# Mutations in a minibinder directed at GroES

A loop tyrosine, with two aspartates close by in sequence, was the most distinctive residue of this site on the co-chaperonin GroES from Poribacteria bacterium. An 82-residue helical minibinder was modelled against it.

Target sequence: MEFQPLDDRVLVKLLDEPEEQSAGKIIIPETARQPQRRAEVVAVGTDEELKDLIKVGDTILIDQYSDTPITIEGEEFYIVERSGILGVFKKE

Starting binder sequence: SEPRRSAERVVEIADRRFGLSERQRRDLRREATALAEAAERRAYSDEEFYAFMRDGVNAAKRGGSPEAGTRYFRDKAREVAQ

Modelled complex:
Amino acid sequence: MEFQPLDDRVLVKLLDEPEEQSAGKIIIPETARQPQRRAEVVAVGTDEELKDLIKVGDTILIDQYSDTPITIEGEEFYIVERSGILGVFKKE
Amino acid sequence: SEPRRSAERVVEIADRRFGLSERQRRDLRREATALAEAAERRAYSDEEFYAFMRDGVNAAKRGGSPEAGTRYFRDKAREVAQ
Repeated sequence: MEFQPLDDRVLVKLLDEPEEQSAGKIIIPETARQPQRRAEVVAVGTDEELKDLIKVGDTILIDQYSDTPITIEGEEFYIVERSGILGVFKKE
Repeated sequence: SEPRRSAERVVEIADRRFGLSERQRRDLRREATALAEAAERRAYSDEEFYAFMRDGVNAAKRGGSPEAGTRYFRDKAREVAQ
């Protein structure tokens, strides 16, 4: 199975939310859901600049409502355009 | 309120993509708020609530118009409200 996003799109799997922050970390939104979601990049679109910025296996941060669900062979993935990608988590 | 804040976010996203007239903005806000309120009354999970609002944004994008989103929100709100 090989899905190839076009242009500035990436194919991702959304990551589960981490457990609530423990004592000592101050991220206690009173009313907020976390509107941004983390995702693992499964495939990168054909735009050359995008390919320089985002690699398969990267973890990225996706803006609220920017994901589009797609089912491939019974598994749920999401397509996100570059404009909905806030950042890339780098592993060193 | 939370429903209103979520609806305003939808309107902001649509305005950025389409450049909404005042009428389009008002109509979209009204229907997105209606869905958000209906979903809150039905106590849907946070994930389900997110999906409802996201799907309206995606409907507008898929239809190439803010009216496609407005129609989705109206129809979905009626479905959710029973």

Every structure and binding effect described here was computed, not measured.

In the starting model, target Tyr65 was surrounded by binder Arg9, Val10 and Ile13 from helix 1 and Tyr50, Met53 and Arg54 from helix 3. Binder Arg9, Arg17, Asp46 and Arg54 formed salt bridges with target Asp63, Glu81, Arg33 and Asp67, respectively. All mutations were in the binder, and each mutant was built from and compared with the best design so far, termed the baseline.

## p.Ile13Lys + p.Met53Leu

The predicted verdict on p.Ile13Lys + p.Met53Leu was a greatly impaired binder. Binder Ile13 and Met53 had both rested against target Tyr65, and the mutant could not be placed reliably. A charge beside the aromatic ring may have been costly, as may the replacement of flexible methionine with branched leucine.

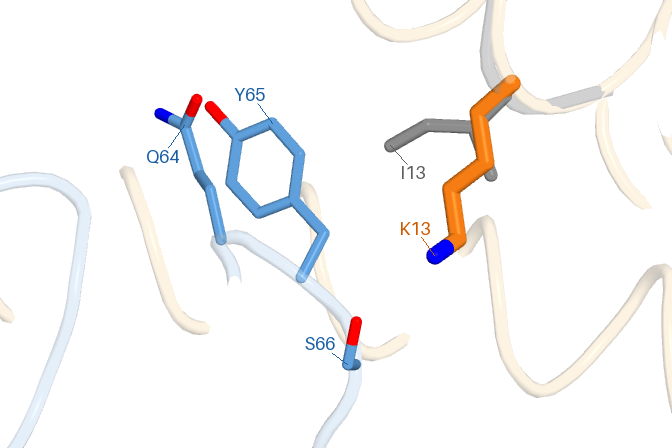
p.Ile13Lys on the baseline pose near target Gln64, Tyr65 and Ser66, with the old side chain gray, the new one orange and target residues blue. Throughout, dashed lines are the polar contacts of just the one model drawn; the text counts only contacts that most of the models share.

## p.Ile13Tyr + p.Tyr50Trp + p.Met53Tyr

Built from the same baseline, p.Ile13Tyr + p.Tyr50Trp + p.Met53Tyr was predicted to bind far more weakly. All three binder positions had touched target Tyr65, and binder Tyr50 had hydrogen-bonded to that residue's backbone and to target Asp67. No dependable pose emerged, perhaps because three larger side chains crowded the site.

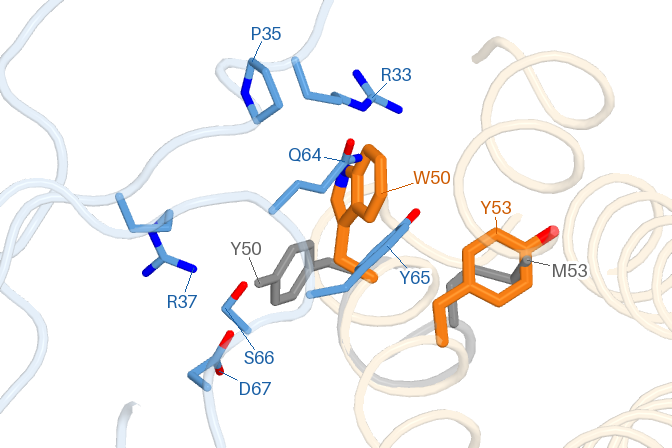
p.Tyr50Trp + p.Met53Tyr on the baseline pose, near target Arg37, Tyr65 and Asp67.

## p.Arg5Lys + p.Arg9Glu

Per the model, p.Arg5Lys + p.Arg9Glu probably impaired recognition of the target. On helix 1, binder Arg5 had only grazed target Thr31, whereas binder Arg9 had paired with target Asp63. The mutant's placement was uncertain, but glutamate would be expected to turn that attraction into repulsion.

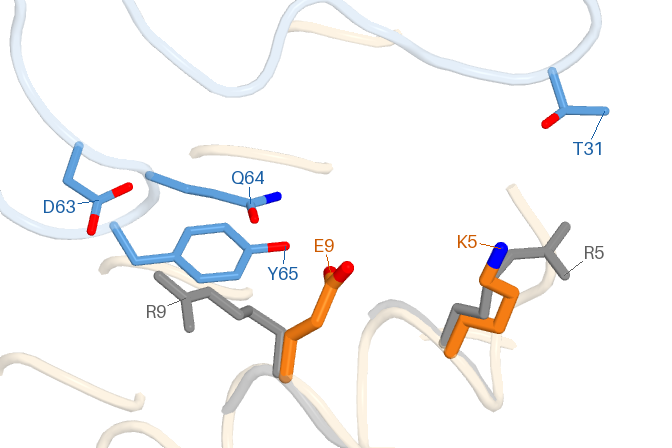
p.Arg5Lys + p.Arg9Glu on the baseline pose, near target Thr31, Asp63 and Tyr65.

## p.Glu2Asn + p.Arg9Leu + p.Glu47Leu

Between the baseline and p.Glu2Asn + p.Arg9Leu + p.Glu47Leu, the better predicted binder was the baseline, by far. Binder Glu2 and Glu47 had made little or no contact, so the loss of the positive charge facing target Asp63 was the most direct explanation. The mutant gave no trustworthy complex in which to check this.

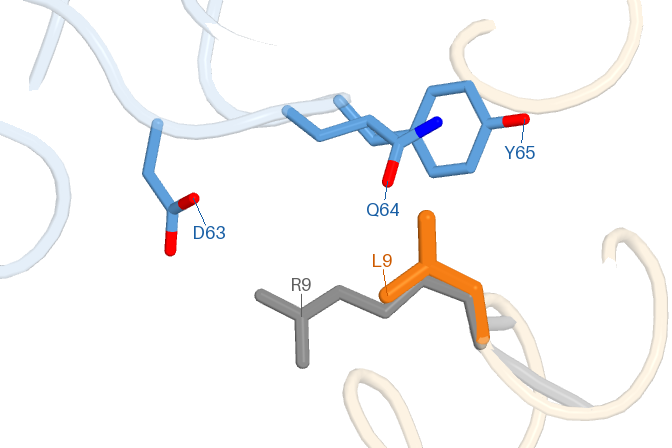
p.Arg9Leu on the baseline pose, near target Asp63, Gln64 and Tyr65.

## p.Glu2Ala + p.Tyr50Gln + p.Asn58Tyr

For p.Glu2Ala + p.Tyr50Gln + p.Asn58Tyr, the computed verdict was severely impaired binding, with no settled pose. Binder Asn58, on helix 3, had hydrogen-bonded to target Thr68 and the backbone of target Asp67. A bulky tyrosine probably could not reproduce those bonds, while glutamine at binder position 50 gave up the ring that had lain against the target loop.

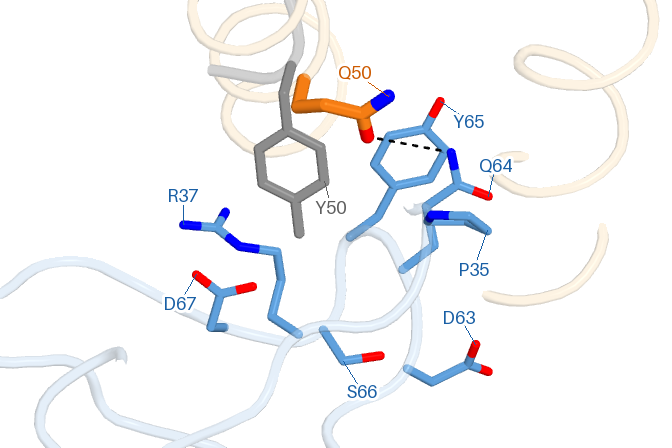
p.Tyr50Gln near target Gln64, Tyr65 and Asp67.

## p.Arg9Lys + p.Asp46Trp

Derived from the starting design, p.Arg9Lys + p.Asp46Trp was modelled as a much stronger binder. Binder Lys9 kept the salt bridge to target Asp63 and the contact with target Tyr65, and also reached target Gln64. On helix 3, binder Trp46 traded a salt bridge with target Arg33 for packing against target Glu30 and Arg33. The broad indole may have buried more surface, although neither mutation was tested alone. Both were carried forward.

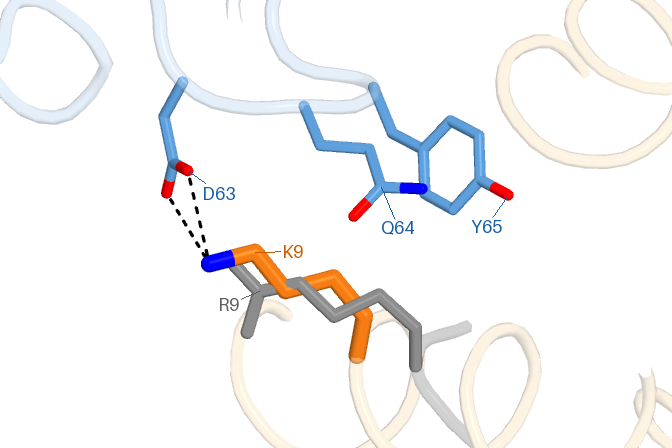
p.Arg9Lys near target Asp63, Gln64 and Tyr65.

## p.Glu2Tyr + p.Met53Phe

According to the model, p.Glu2Tyr + p.Met53Phe probably caused a large loss of recognition. Binder Glu2 had no steady partner in this baseline, whereas binder Met53 touched target Tyr65. A rigid phenylalanine may have fitted poorly where methionine could bend, but the mutant's pose was too uncertain to show it.

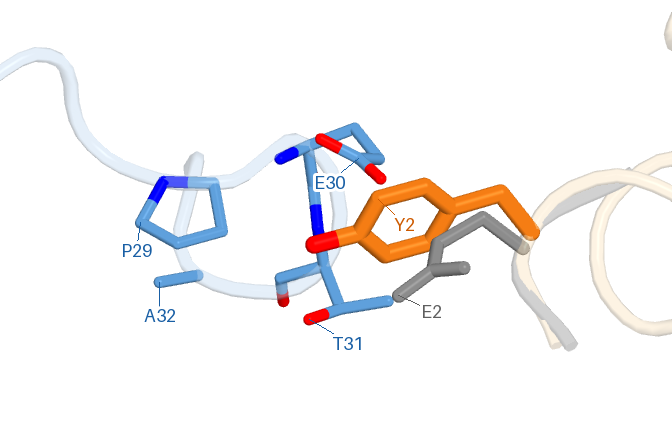
p.Glu2Tyr on the baseline pose, near target Pro29, Glu30, Thr31 and Ala32.

## p.Ser6Thr + p.Tyr50Trp

Of the baseline and p.Ser6Thr + p.Tyr50Trp, the baseline was expected to bind far better. Binder Ser6, on helix 1, had hydrogen-bonded to target Tyr65. Threonine retained a hydroxyl but added a methyl group, and tryptophan lacked the hydroxyl of binder Tyr50. Either could have disturbed the hydrogen bonds to the loop, and no reliable complex was obtained.

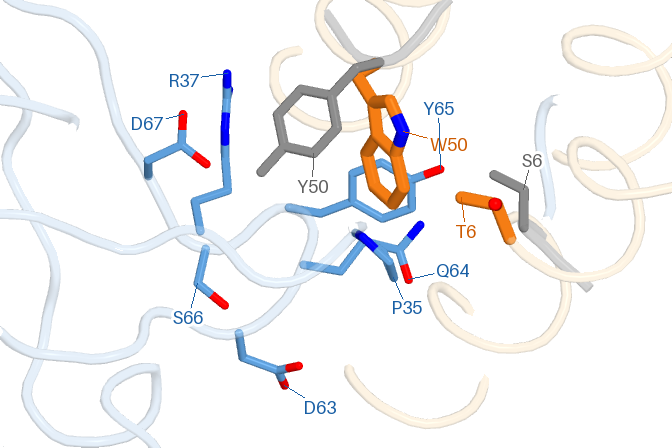
p.Ser6Thr + p.Tyr50Trp on the baseline pose, near target Asp63, Tyr65 and Asp67.

## p.Ile13Val + p.Tyr50Phe + p.Arg54Met

The prediction for p.Ile13Val + p.Tyr50Phe + p.Arg54Met was a greatly impaired binder without a clear pose. Target Asp67 had received a hydrogen bond from binder Tyr50 and a salt bridge from binder Arg54. Removing both polar groups plausibly left it unsatisfied, while the shorter valine offered less surface to target Tyr65.

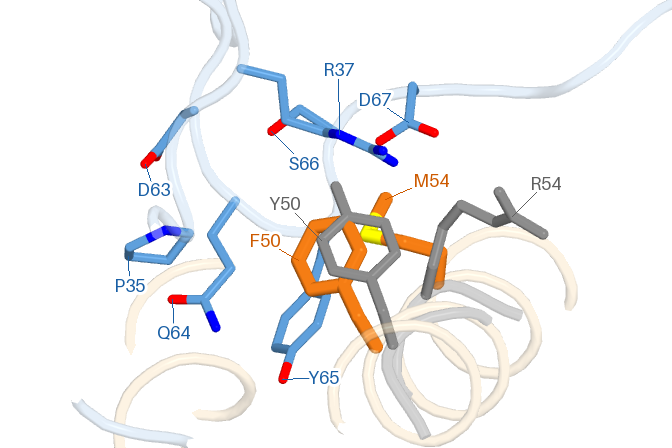
p.Tyr50Phe + p.Arg54Met on the baseline pose, near target Tyr65, Ser66 and Asp67.

## p.Ile13Leu + p.Glu31Asp

Made from the baseline, p.Ile13Leu + p.Glu31Asp was predicted to be the stronger binder. Binder Leu13 lay against target Tyr65 as isoleucine had, and position 31, on helix 2, remained without a steady contact. Binder Ser6 gained packing with target Tyr65, although binder Arg5 came near the like-charged target Arg33. A subtly better fit around the tyrosine was possible, but the contacts did not clearly explain the gain. Both mutations were retained.

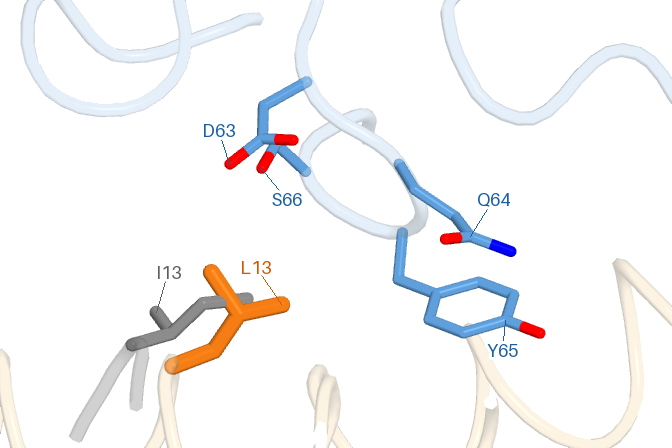
p.Ile13Leu near target Asp63, Gln64, Tyr65 and Ser66.

## p.Lys9Arg + p.Asn58Leu

In the model, p.Lys9Arg + p.Asn58Leu probably impaired recognition severely, and the mutant found no definite placement. A leucine side chain could not replace the hydrogen bonds from binder Asn58 to target Asp67 and Thr68. Arginine at binder position 9 had supported a pose in the starting design, which pointed tentatively to the leucine.

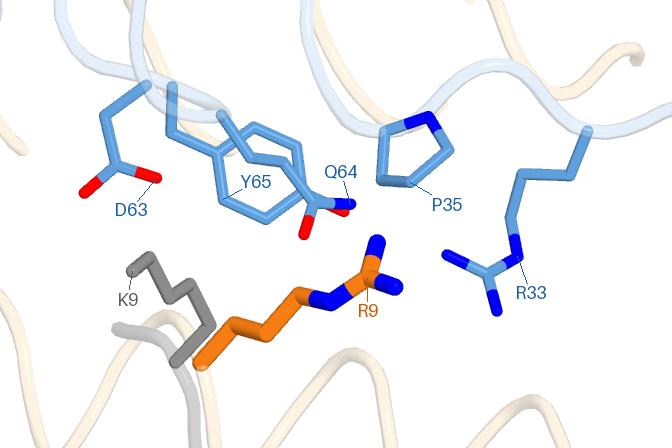
p.Lys9Arg on the baseline pose, near target Asp63, Gln64 and Tyr65.

## p.Lys9Arg + p.Trp46Glu

Between the baseline and p.Lys9Arg + p.Trp46Glu, predicted binding strongly favored the baseline. There, binder Trp46 had spread across target Pro18, Ile28, Pro29, Ala32, Arg33 and Gln34. Glutamate replaced that packing with a salt bridge to target Arg33 and sat near the like-charged target Glu30. Binder Arg9 kept target Asp63 and Tyr65 but lost Gln64, and the pose shifted. An ion pair seemed a poor substitute for the lost packing.

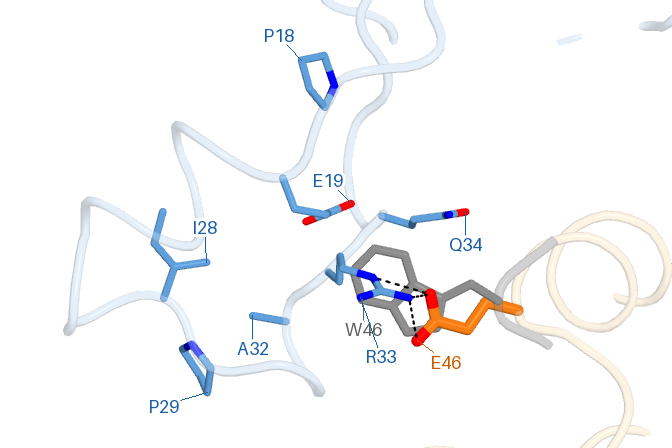
p.Trp46Glu near target Pro18, Ile28, Pro29 and Arg33.

## p.Tyr50Glu + p.Arg54Phe

The modelled verdict on p.Tyr50Glu + p.Arg54Phe was a much poorer binder. Both original residues had touched target Tyr65 and bonded to target Asp67. The mutant could not be positioned with confidence, conceivably because it offered that aspartate a negative neighbor while removing its positive partner.

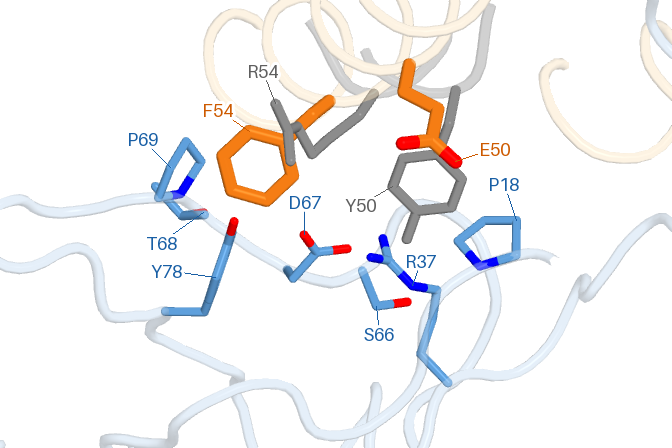
p.Tyr50Glu + p.Arg54Phe on the baseline pose, near target Arg37, Asp67 and Pro69.

## p.Leu13Ile + p.Asn58Gln

Built on the baseline, p.Leu13Ile + p.Asn58Gln was computed to bind far more weakly and lacked a credible pose. Isoleucine at binder position 13 had fitted against target Tyr65 in earlier designs, so glutamine was the likelier cause of the lost pose. Its extra methylene may have misaligned the amide with target Thr68 and the Asp67 backbone.

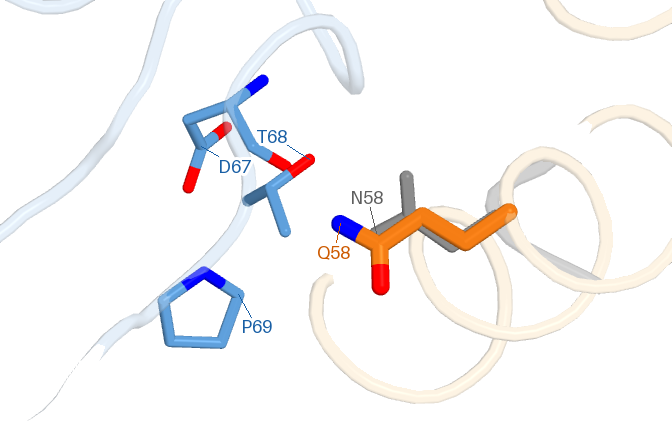
p.Asn58Gln on the baseline pose, near target Asp67, Thr68 and Pro69.

## p.Lys9Arg + p.Trp46Asp

Per the model, p.Lys9Arg + p.Trp46Asp probably weakened recognition greatly. With both starting residues restored, binder Asp46 touched only target Arg33, and binder Arg9 missed target Gln64. The pose shifted, and binder Ser6 lost its packing with target Tyr65. This reversal supported the value of binder Lys9 and Trp46 as a pair without separating their contributions.

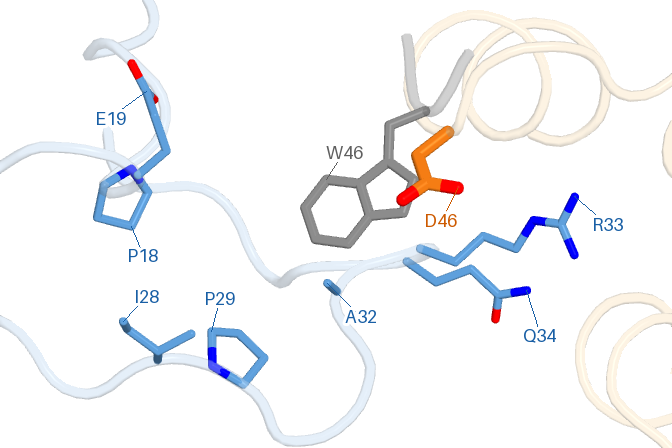
p.Trp46Asp near target Pro18, Ile28, Pro29 and Arg33.

## p.Glu2Arg + p.Ala43Pro + p.Ala60Met

Of the baseline and p.Glu2Arg + p.Ala43Pro + p.Ala60Met, the better predicted binder was the mutant. Binder Glu2 had by now formed a salt bridge with target Arg33, and binder Ala43, in a loop, had brushed target Ile26. None of the new residues, including Met60 on helix 3, touched the target steadily. Elsewhere, binder Glu47 gained a salt bridge with target Arg37, and binder Arg5 left the vicinity of target Arg33. Target Tyr65 gained packing from binder Val57 and lost it from Ser6. The benefit therefore appeared indirect, and all three mutations were kept.

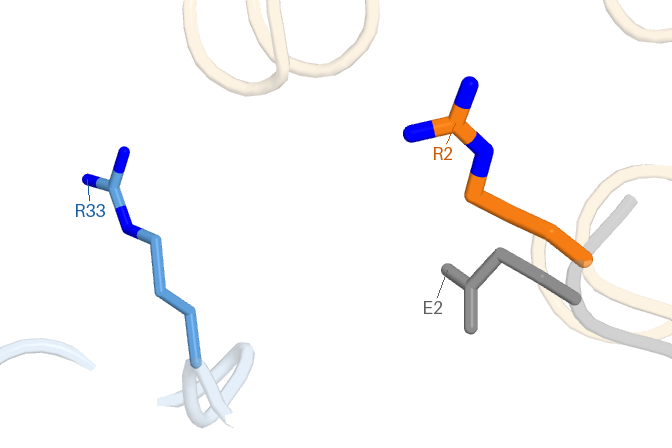
p.Glu2Arg shown with target Arg33.

## p.Arg17Lys + p.Val57Ile

For p.Arg17Lys + p.Val57Ile, the predicted verdict was an impaired binder. Binder Lys17 did not maintain the salt bridge to target Glu81, perhaps for lack of reach, and binder Ile57 only skimmed target Tyr65, against which valine had packed. Binder Leu13 regained contact with that tyrosine, apparently without compensating.

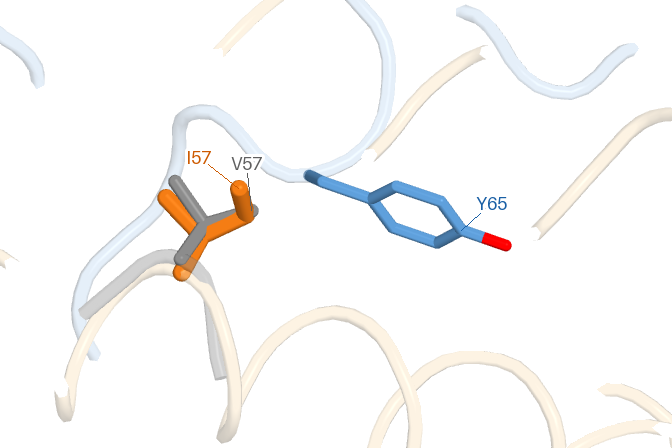
p.Val57Ile shown with target Tyr65.

## p.Tyr50Asn + p.Arg54Met

Derived from the same baseline, p.Tyr50Asn + p.Arg54Met was predicted to be a far weaker binder, with no well-defined pose. Binder Tyr50 had contacted target Arg37, Tyr65 and Asp67, a span probably too wide for asparagine. Methionine, being neutral, could not preserve the salt bridge from binder Arg54 to target Asp67.

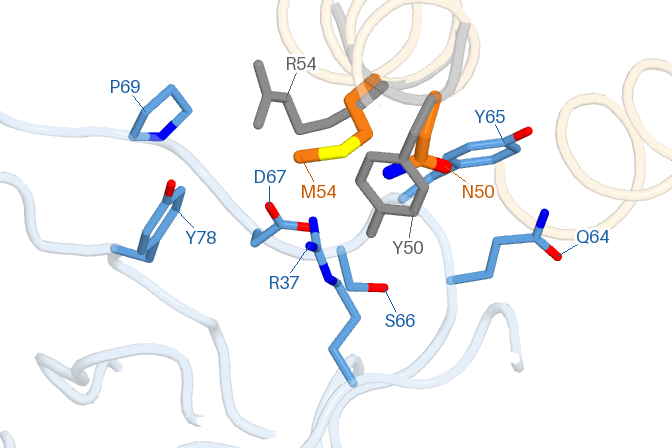
p.Tyr50Asn + p.Arg54Met on the baseline pose, near target Arg37, Tyr65, Asp67 and Pro69.

## Final design and the preferences of the site

The best design carried p.Glu2Arg + p.Arg9Lys + p.Ile13Leu + p.Glu31Asp + p.Ala43Pro + p.Asp46Trp + p.Ala60Met. It was predicted to bind far better than the starting design, through a confidently modelled interface.

Final binder sequence: SRPRRSAEKVVELADRRFGLSERQRRDLRRDATALAEAAERRPYSWEEFYAFMRDGVNAMKRGGSPEAGTRYFRDKAREVAQ

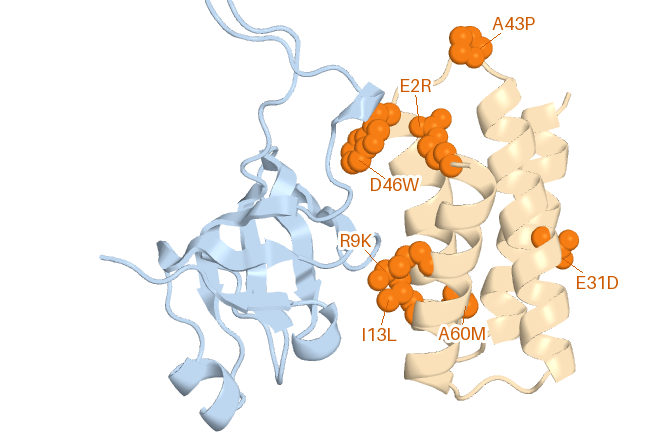
The final complex, with the target pale blue, the binder pale orange and side chains that differ from the start as orange spheres.

The predictions favored a close enclosure of target Tyr65, formed by binder Lys9, Val10, Tyr50, Met53, Arg54 and Val57, with a hydrogen bond from Ser6 and leucine at nearby position 13. Target Asp67 and Thr68 were best served by tyrosine at binder position 50, arginine at 54 and asparagine at 58. Every mutant that altered one of these three, or binder Met53, fared far worse, although each carried more than one mutation.

Around this core, the models favored complementary charges: binder Lys9 and Arg16 with target Asp63, binder Arg17 with target Glu81, and binder Glu47 with target Arg33 and Arg37. Together with Lys9, they preferred tryptophan at binder position 46, which finally lay against target Arg33, Pro35 and Arg37. They disfavored combinations that removed the positive charge at binder position 9, put an acid at 46, introduced charge at 13 or aromatic bulk at 13 or 53, or withdrew the polar partners of target Asp67.